A minibinder against pimeloyl-ACP methyl ester carboxylesterase

The starting design is a highly charged, 69-residue minibinder that lays three helices against pimeloyl-ACP methyl ester carboxylesterase from Alphaproteobacteria. All structures and binding outcomes here come from computation, not experiment.

Target sequence: MQHAPMTLEKWSKCGKYFEWQDHHVYYQRGGSGEVLLTLHGFPTCSWDWAWVARDLIKDFHMIVPDLLDYGRSLNSRKKTCSIMDQADMLEALMAHREAGEAHILAHDVGDTVTQELLARQNEGKLSFRIKSVLFLNGGMLPHLHRPRTVQTLLAGKAGPLIARSASKKKFLTGFADVFGPNTRPSGALLEEFWPAMLGVNGRGAFARRIRYMHERLEHANRWVGALKQTIAPMMLINGLADPVSGAHAADGIEREIGMKVVRLPGIGHFPQIEAPETIVELVHQFQDCIVKNGYVQPSPLKHSAWVK

Starting binder: DRRRRRQRRRRDRLHDFLNRIQRLNDRDDLDDDDYDRLVRRFRRLRRQLDDDDYDLDTRYRLDLYDDRR

A model of the two together, with the target as the first chain:
């Protein structure tokens, strides 16, 4: 049985708001210690992190935003928010929280936002320091991304019509299908994901949010290059059963970037929901390795070795 | 006490107002002037909240007690 440790309704009432360029960004905060910035993806919101947040706040000061145009982050202009806008907003949020550095735990679109933040850091232009990154399933290598049919249609010229006309059932079925065979949400939990996907910006936002797929292609040299150039420790934790960015993406990241990958058999697109205890344990193991050894990720094309 | 109850009511009102905005956005029939008025009203409601009253630590503790009652 897949119950959330906190309902979406309660999650939606306990966060904070930050104003940035007339946008209203909703975020959760809690815990103490080093900052852990968690970045969700398409099509949901920060509630994806509720399965791990209870444990992680024991050891981190967590900052858990709804990205622009997602969840309860009200889009005041009803315009597409680019990955560059997301990165700008996150720099402002970190400044607002007076957080000069952070570890990042990123998923899906959050991976792409993190690639932009890393590119800025590599250029000496990031306003805070990224100490380490844990990536979950995402399309970091755009040529290996396998979008679902609804994502492809949303990204096309008919996207606004698709966003308005496709049934709730079609969206929820497509959502459940990216989970592992034994970890799929169903019943009341699956129904609870519908308002999480809609957020306060409604169905029209689906067509705006999906534009990241085009941006990944446009900025591929910059964002893939950031993974190759970064000296901060990085690791991918990958659900192998993910049809979008599963085993094929994990293999690609090892081959093309040389990043260490922890493979989770039978887990789909949402490891933080599907295997929350495993994710919490891997976060702690990664942190222990960094602290004990003081390491950075090896150069691109070197696999999994921590430099001593 | 009275301050915590006032902040809870403000959080509930803000939550309900955003849910209303969500339903209106889902219908996609708001013109720009009407949307701008809703956003300005949201901003006024938000400014009444004290950010220091809630975080994840407090919320997880409250949920545990609620489950036992």
């Amino acid at each position: 049985m897949q119950h959330a440790p906190m309902t979406l309704e309660k999650w939606s009432k306990c966060g904070k708001y930050f104003e940035w360029q007339d946008h209203h960004v909703y975020y959760q905060r809690g815990g103490s210690g080093e900052v852990l910035l968690t970045l969700h993806g398409f099509p949901t919101c920060s509630w994806d992190w509720a399965w791990v947040a209870r444990d992680l706040i024991k050891d981190f000061h967590m900052i858990v935003p709804d990205l622009l145009d997602y969840g309860r982050s009200l889009n005041s202009r009803k315009k597409t928010c680019s990955i560059m806008d997301q990165a700008d907003m996150l720099e402002a949020l970190m400044a607002h929280r007076e957080a000069g550095e952070a570890h990042i735990l990123a998923h899906d679109v959050g991976d792409t936002v993190t690639q932009e933040l890393l590119a800025r850091q590599n250029e000496g232009k990031l306003s805070f320091r990224i100490k380490s990154v844990l990536f979950l399933n995402g399309g970091m290598l755009p040529h290996l991304h396998r979008p679902r049919t609804v994502q492809t249609l949303l990204a096309g010229k008919a996207g606004p019509l698709i966003a308005r006309s496709a049934s709730k059932k079609k969206f929820l079925t497509g959502f459940a299908d990216v989970f592992g065979p034994n970890t799929r949400p169903s019943g009341a939990l699956l129904e609870e994901f519908w308002p999480a996907m809609l957020g306060v910006n409604g169905r029209g936002a689906f067509a705006r949010r999906i534009r990241y797929m085009h941006e990944r292609l446009e900025h591929a040299n910059r964002w893939v290059g950031a993974l190759k150039q970064t000296i901060a420790p990085m690791m991918l934790i990958n659900g192998l059963a993910d049809p979008v960015s599963g085993a094929h993406a994990a293999d690609g990241i090892e081959r093309e970037i040389g990043m260490k990958v922890v493979r989770l058999p039978g887990i789909g697109h949402f490891p933080q929901i599907e295997a929350p205890e495993t994710i919490v344990e891997l976060v702690h193991q990664f942190q222990d390795c960094i602290v004990k050894n003081g390491y950075v990720q090896p150069s691109p094309l070197k696999h999994s070795a921590w430099v001593k | 006490d009275r301050r915590r109850r006032r902040q809870r009511r403000r959080r509930d009102r803000l939550h309900d107002f955003l849910n209303r905005i969500q339903r209106l956005n889902d219908r996609d029939d708001l013109d720009d002037d009407d949307y701008d008025r809703l956003v300005r009203r949201f901003r006024r409601l938000r400014r009444q909240l004290d950010d220091d009253d809630y975080d994840l630590d407090t919320r997880y503790r409250l949920d545990l007690y609620d489950d036992r009652r």

Helix 1 runs from target K13 past R72 to the loop around V200. Helix 2 covers target Y17, E19 and H24, with binder L18 and F42 meeting over target Y17 and L74. Helix 3 sets L56 and Y60 against a patch that includes target M6, W11 and I57. Each variant is built on the baseline, meaning the best design so far.

1. With H15Y in place, predicted binding is stronger than for the starting design. The tyrosine gives up histidine's side-chain hydrogen bonds to target E9 and R72, but lies against E9, S12, K13 and R72 and keeps its backbone bond to R72. The larger ring probably suits the aliphatic stems of the charged side chains there. Binder R11 also gains a bond to the backbone of target K13. This becomes the baseline.

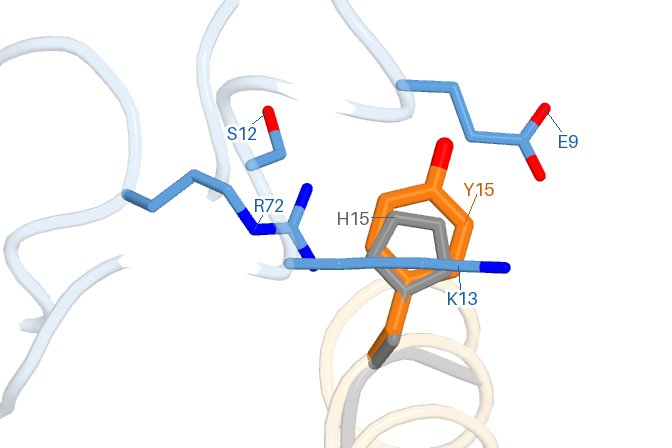
H15Y beside target E9, S12, K13 and R72, with the old side chain gray, the new one orange and target residues blue. The close-ups each come from a single predicted structure, whose polar contacts are dashed; some don't hold up in repeat predictions, and the text doesn't count them.

2. What happens to modelled binding with Q22I/Y35I is that it drops sharply. Binder I22 spreads from target V200 onto P195, L198 and G199, while I35 in helix 2 cannot make tyrosine's hydrogen bond to the backbone of target N75. Binder I21 also leaves target L74. The added nonpolar contact apparently fails to compensate, though neither swap is isolated. Both are dropped.

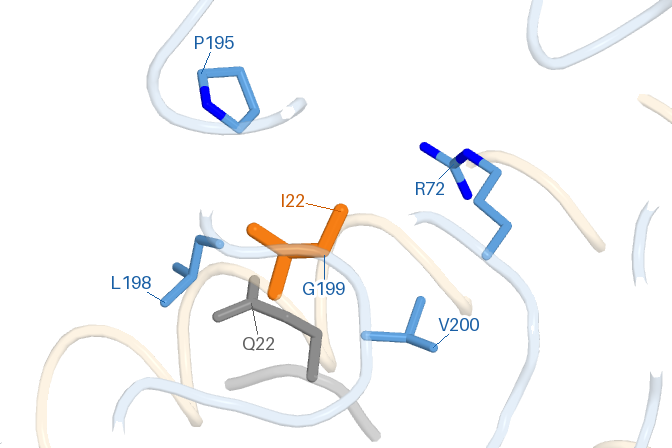
Q22I with target R72, P195, L198, G199 and V200.

3. Predicted affinity after R11L/R46M stands below that of the baseline. In helix 1, leucine cannot replace arginine's hydrogen bonds to the target backbone at K13 and G15, and binder D12 loses its salt bridge to target K13. In helix 2, methionine exchanges polar bonds to target E19 and H24 for packing. Either swap could be responsible, and neither is kept.

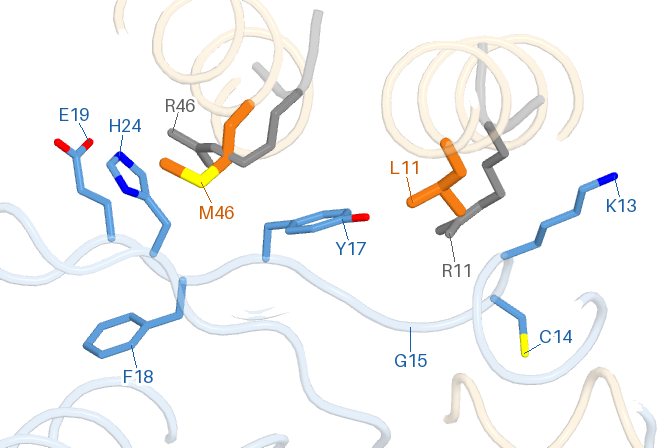
R46M and R11L with target K13, G15, Y17, E19 and H24.

4. The computed verdict on Q22E/D55P is much weaker binding. Binder E22 still rests on target V200, but proline in the loop before helix 3 removes the baseline's salt bridge to target K16. The binder shifts, bringing its tail against target K10, C14 and R54. Proline's restricted backbone may contribute, although the new charge at position 22 cannot be excluded. The baseline stands.

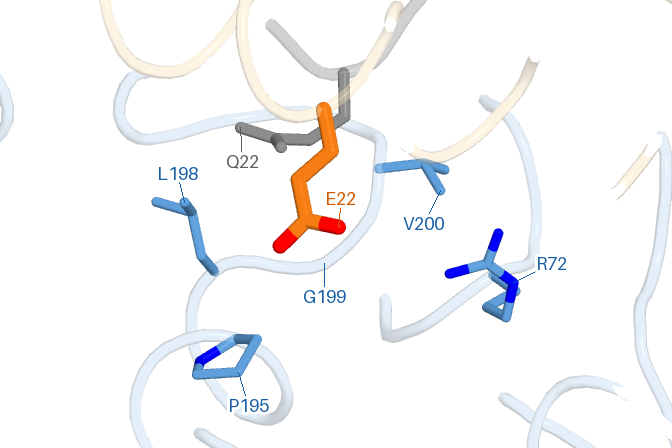
Q22E with target R72, P195, L198, G199 and V200.

5. Next is D28Y/R59L, and predicted affinity improves. Binder R59 has no persistent contact in the baseline, whereas leucine settles this part of helix 3 onto target M6, K10 and C14, plausibly a better match for their nonpolar atoms. At the end of helix 1, Y28 replaces a salt bridge to target R164 with a hydrogen bond from its own backbone. The credit cannot be divided, and both swaps go forward.

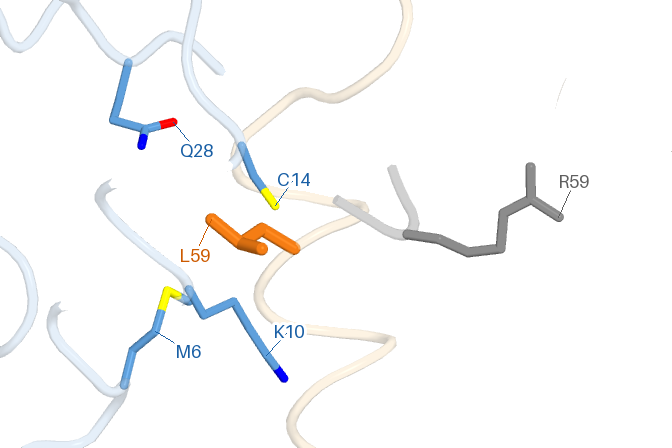
R59L with target M6, K10, C14 and Q28, the old binder laid onto the new pose.

6. Modelled binding after R46E remains comparable. Glutamate keeps the packing on target Y17 and the hydrogen bond to H24, but puts a negative charge beside target E19. That this is tolerated suggests the original salt bridge contributes little. The swap is not adopted.

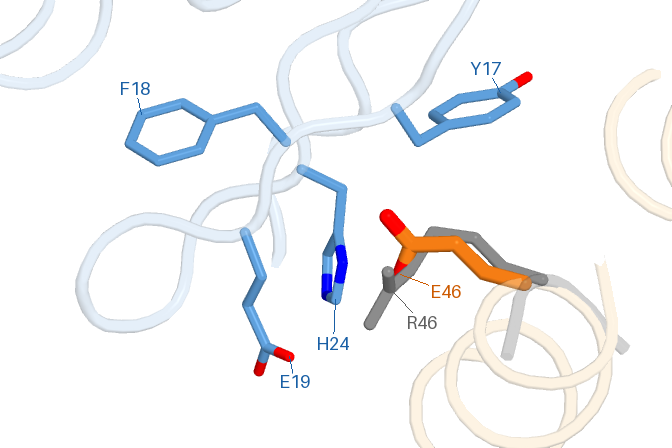
R46E with target Y17, F18, E19 and H24.

7. With L18F/L30F/D63Q in place, predicted binding is far weaker than for the baseline. Binder F18 adds target Y17 to its contacts with R72 and V200. In the first loop, F30 loses the backbone bond to target K78, and in helix 3, Q63 trades a salt bridge to target K10 for packing and a bond to the T7 backbone. Extra bulk or lost polar anchors could explain the fall. All are discarded.

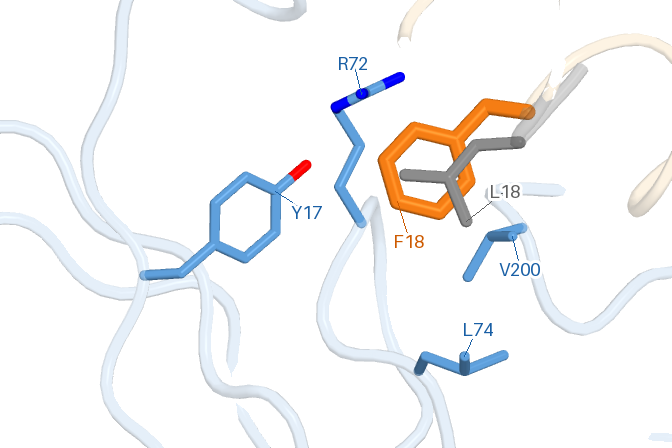
L18F with target Y17, R72, L74 and V200.

8. With Y60F, computed binding stays put. The helix 3 ring still lies on target M6, A53 and R54, while the hydrogen bond to the backbone of target A50 disappears. The hydroxyl therefore seems dispensable, though the baseline retains tyrosine.

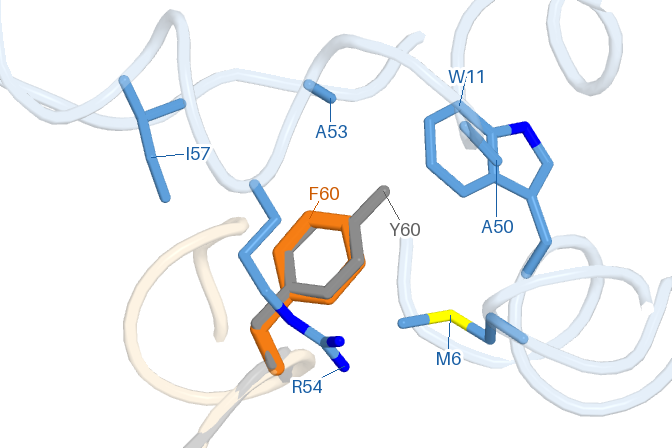
Y60F with target M6, W11, A50, A53, R54 and I57.

9. Expected affinity after D12G/Q22R/D63Y stands level with the baseline's. Binder positions 12 and 63 surrender their salt bridges to target K13 and K10. Meanwhile Y63 lies against target P5, M6 and K10, and R22 stretches along target L198, V200 and G202. Gains and losses may cancel, and nothing is carried forward.

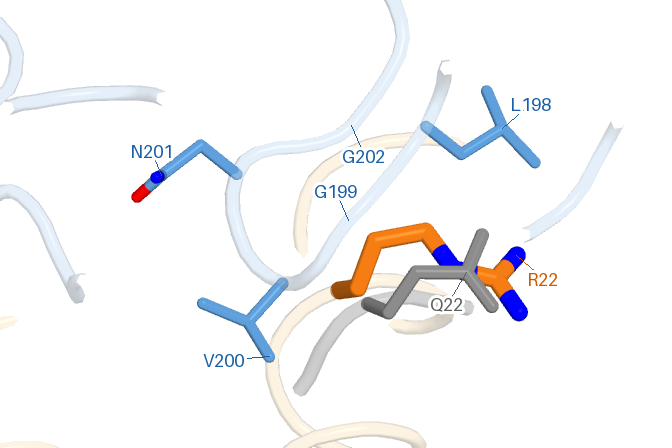
Q22R with target residues L198 through G202.

10. The verdict on D52V is steady predicted binding. This loop aspartate only grazes target K16, and valine finds no lasting partner, as fits a peripheral position. Binder Y54 loses its backbone bond to target K16, while Y60 picks up target I57. The baseline is unchanged.

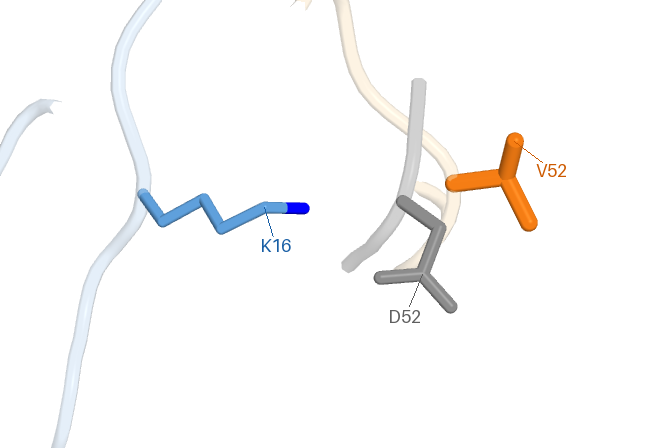
D52V with target K16.

11. Next is R27D/R46M/D63Y, and modelled affinity improves. Binder M46 lies across target Y17, E19 and H24, and Y63 leans on target K10, each replacing a salt bridge with packing. Position 27 in helix 1 loses only a glancing contact with target R164. Nearby, binder L49 reaches target Y17, and Y60 bonds to the backbone of target R54. Better packing is a reasonable reading, but R46M and D63Y have each appeared in variants that did not improve, so the gain belongs to the combination. It becomes the baseline.

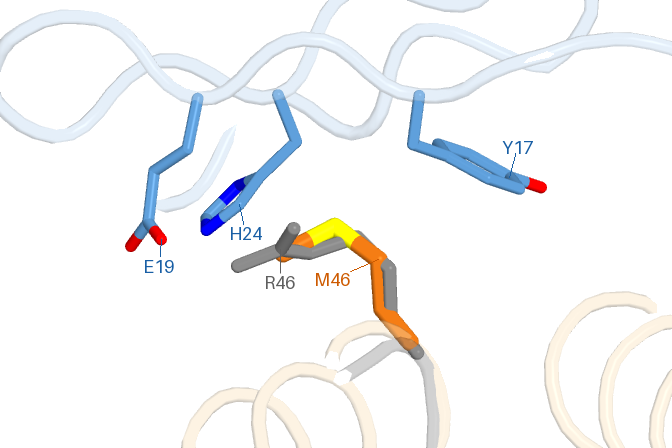
R46M with target Y17, E19 and H24.

12. Predicted binding after R9D/N19G deteriorates. Position 9 makes no stable contact either way, while glycine removes N19's hydrogen bond to target R72 and may loosen helix 1. That makes N19G the likelier cause, although the charge reversal could act at a distance. Neither swap is kept.

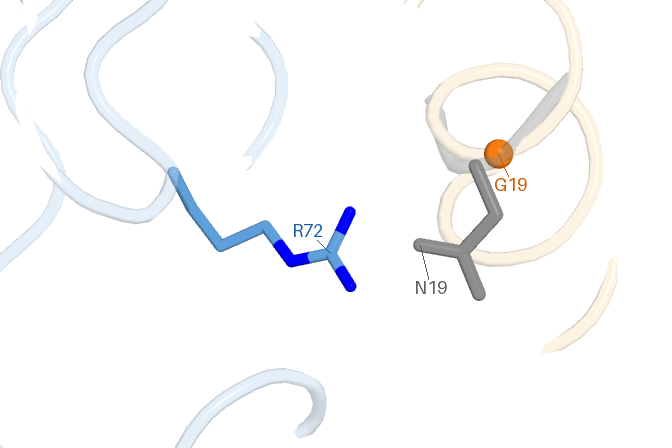
N19G with target R72.

13. With R11L/Q22R/L64D in place, computed binding is far weaker than for the baseline. Binder L11 touches target K13 but loses the bonds to the target backbone, and R22 extends over target L198, G199 and V200. In the tail, D64 abandons target P5 for a salt bridge to R54. The new contacts seem a poor exchange, and the baseline holds.

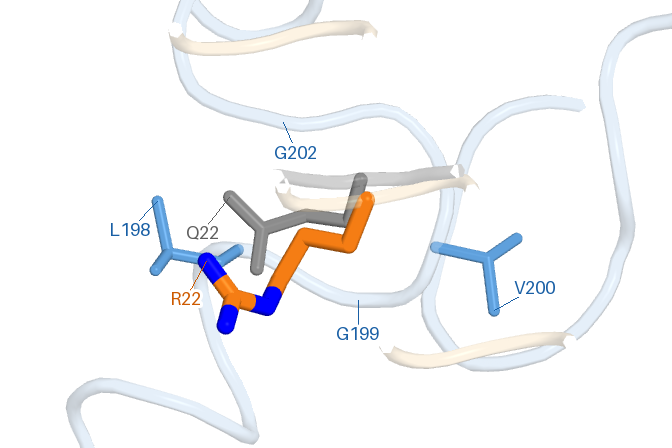
Q22R with target L198, G199, V200 and G202.

14. With R11L/Q22R, predicted binding goes down. Binder L11 retains only its contact with target C14, while R22 rests on target V200 and G202. Since Q22R was tolerated in variant 9, the lost R11 hydrogen bonds are the stronger suspect. The fall is smaller than in variant 13, suggesting L64D does additional harm there. This pair is set aside.

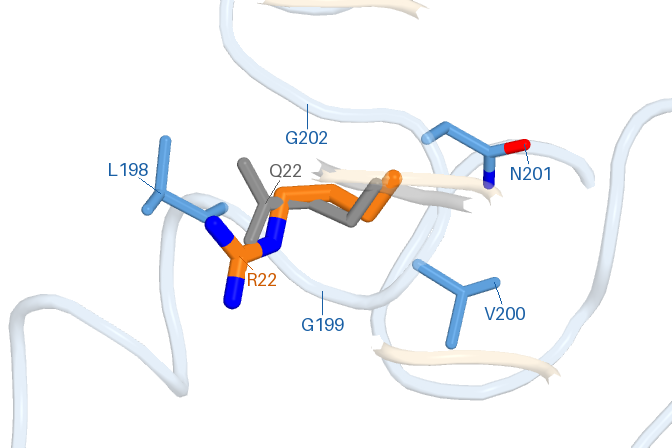
Q22R beside target L198, G199, V200, N201 and G202.

15. Modelled affinity after R11L/R23E/D66E stands far below the baseline's. Binder L11 hardly reaches the target's K13 to G15 stretch, where arginine was hydrogen bonded. Position 23 in helix 1 stays off the interface, and tail position 66 merely brushes target K10 instead of R54. Binder L30 and L49 also lose hold of target K78 and Y17, but the contacts do not fully explain so large a drop. The swaps are rejected.

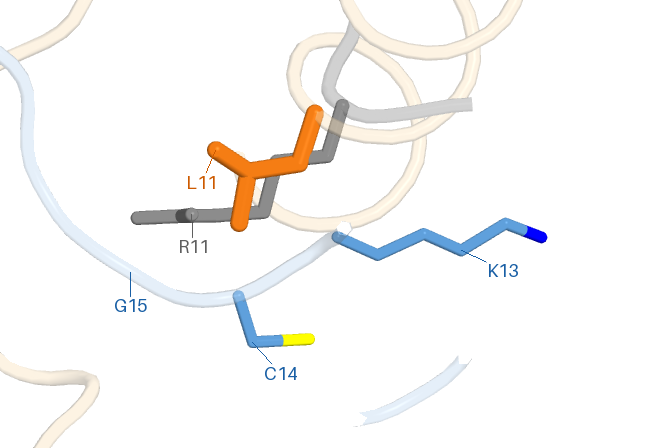
R11L with target K13, C14 and G15.

The best design is variant 11, carrying H15Y/R27D/D28Y/R46M/R59L/D63Y. It is predicted to bind far better than the start, with a confidently modelled interface.

Final binder: DRRRRRQRRRRDRLYDFLNRIQRLNDDYDLDDDDYDRLVRRFRRLMRQLDDDDYDLDTLYRLYLYDDRR

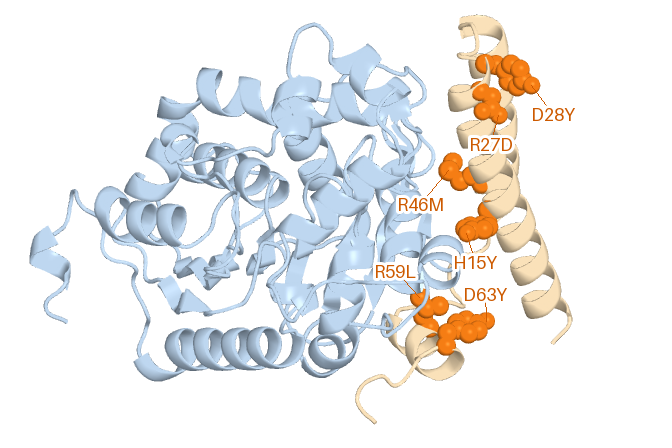
The final complex, with the target pale blue, the binder pale orange and side chains that differ from the start as orange spheres.

The predictions favor a binder that combines broad packing with well-placed hydrogen bonds. On helix 1, they favor tyrosine at 15, the only gain traced to a single swap, and arginine at 11 to bond with the target backbone. Every variant containing R11L fares worse, although it is never tried alone. Uncharged packing side chains at binder M46, L59 and Y63 are favored within their combinations, even beside charged target residues. Position 60 accepts either tyrosine or phenylalanine, while binder F42 and L56 sit well packed but are untested.

Salt bridges from binder positions 46 and 63 look replaceable, and position 52 tolerates valine. On the less direct evidence of combined swaps, the predictions favor keeping the hydrogen bonds of binder N19 and Y35 and the leucine at 64, and avoiding proline at 55 or paired phenylalanines at 18 and 30.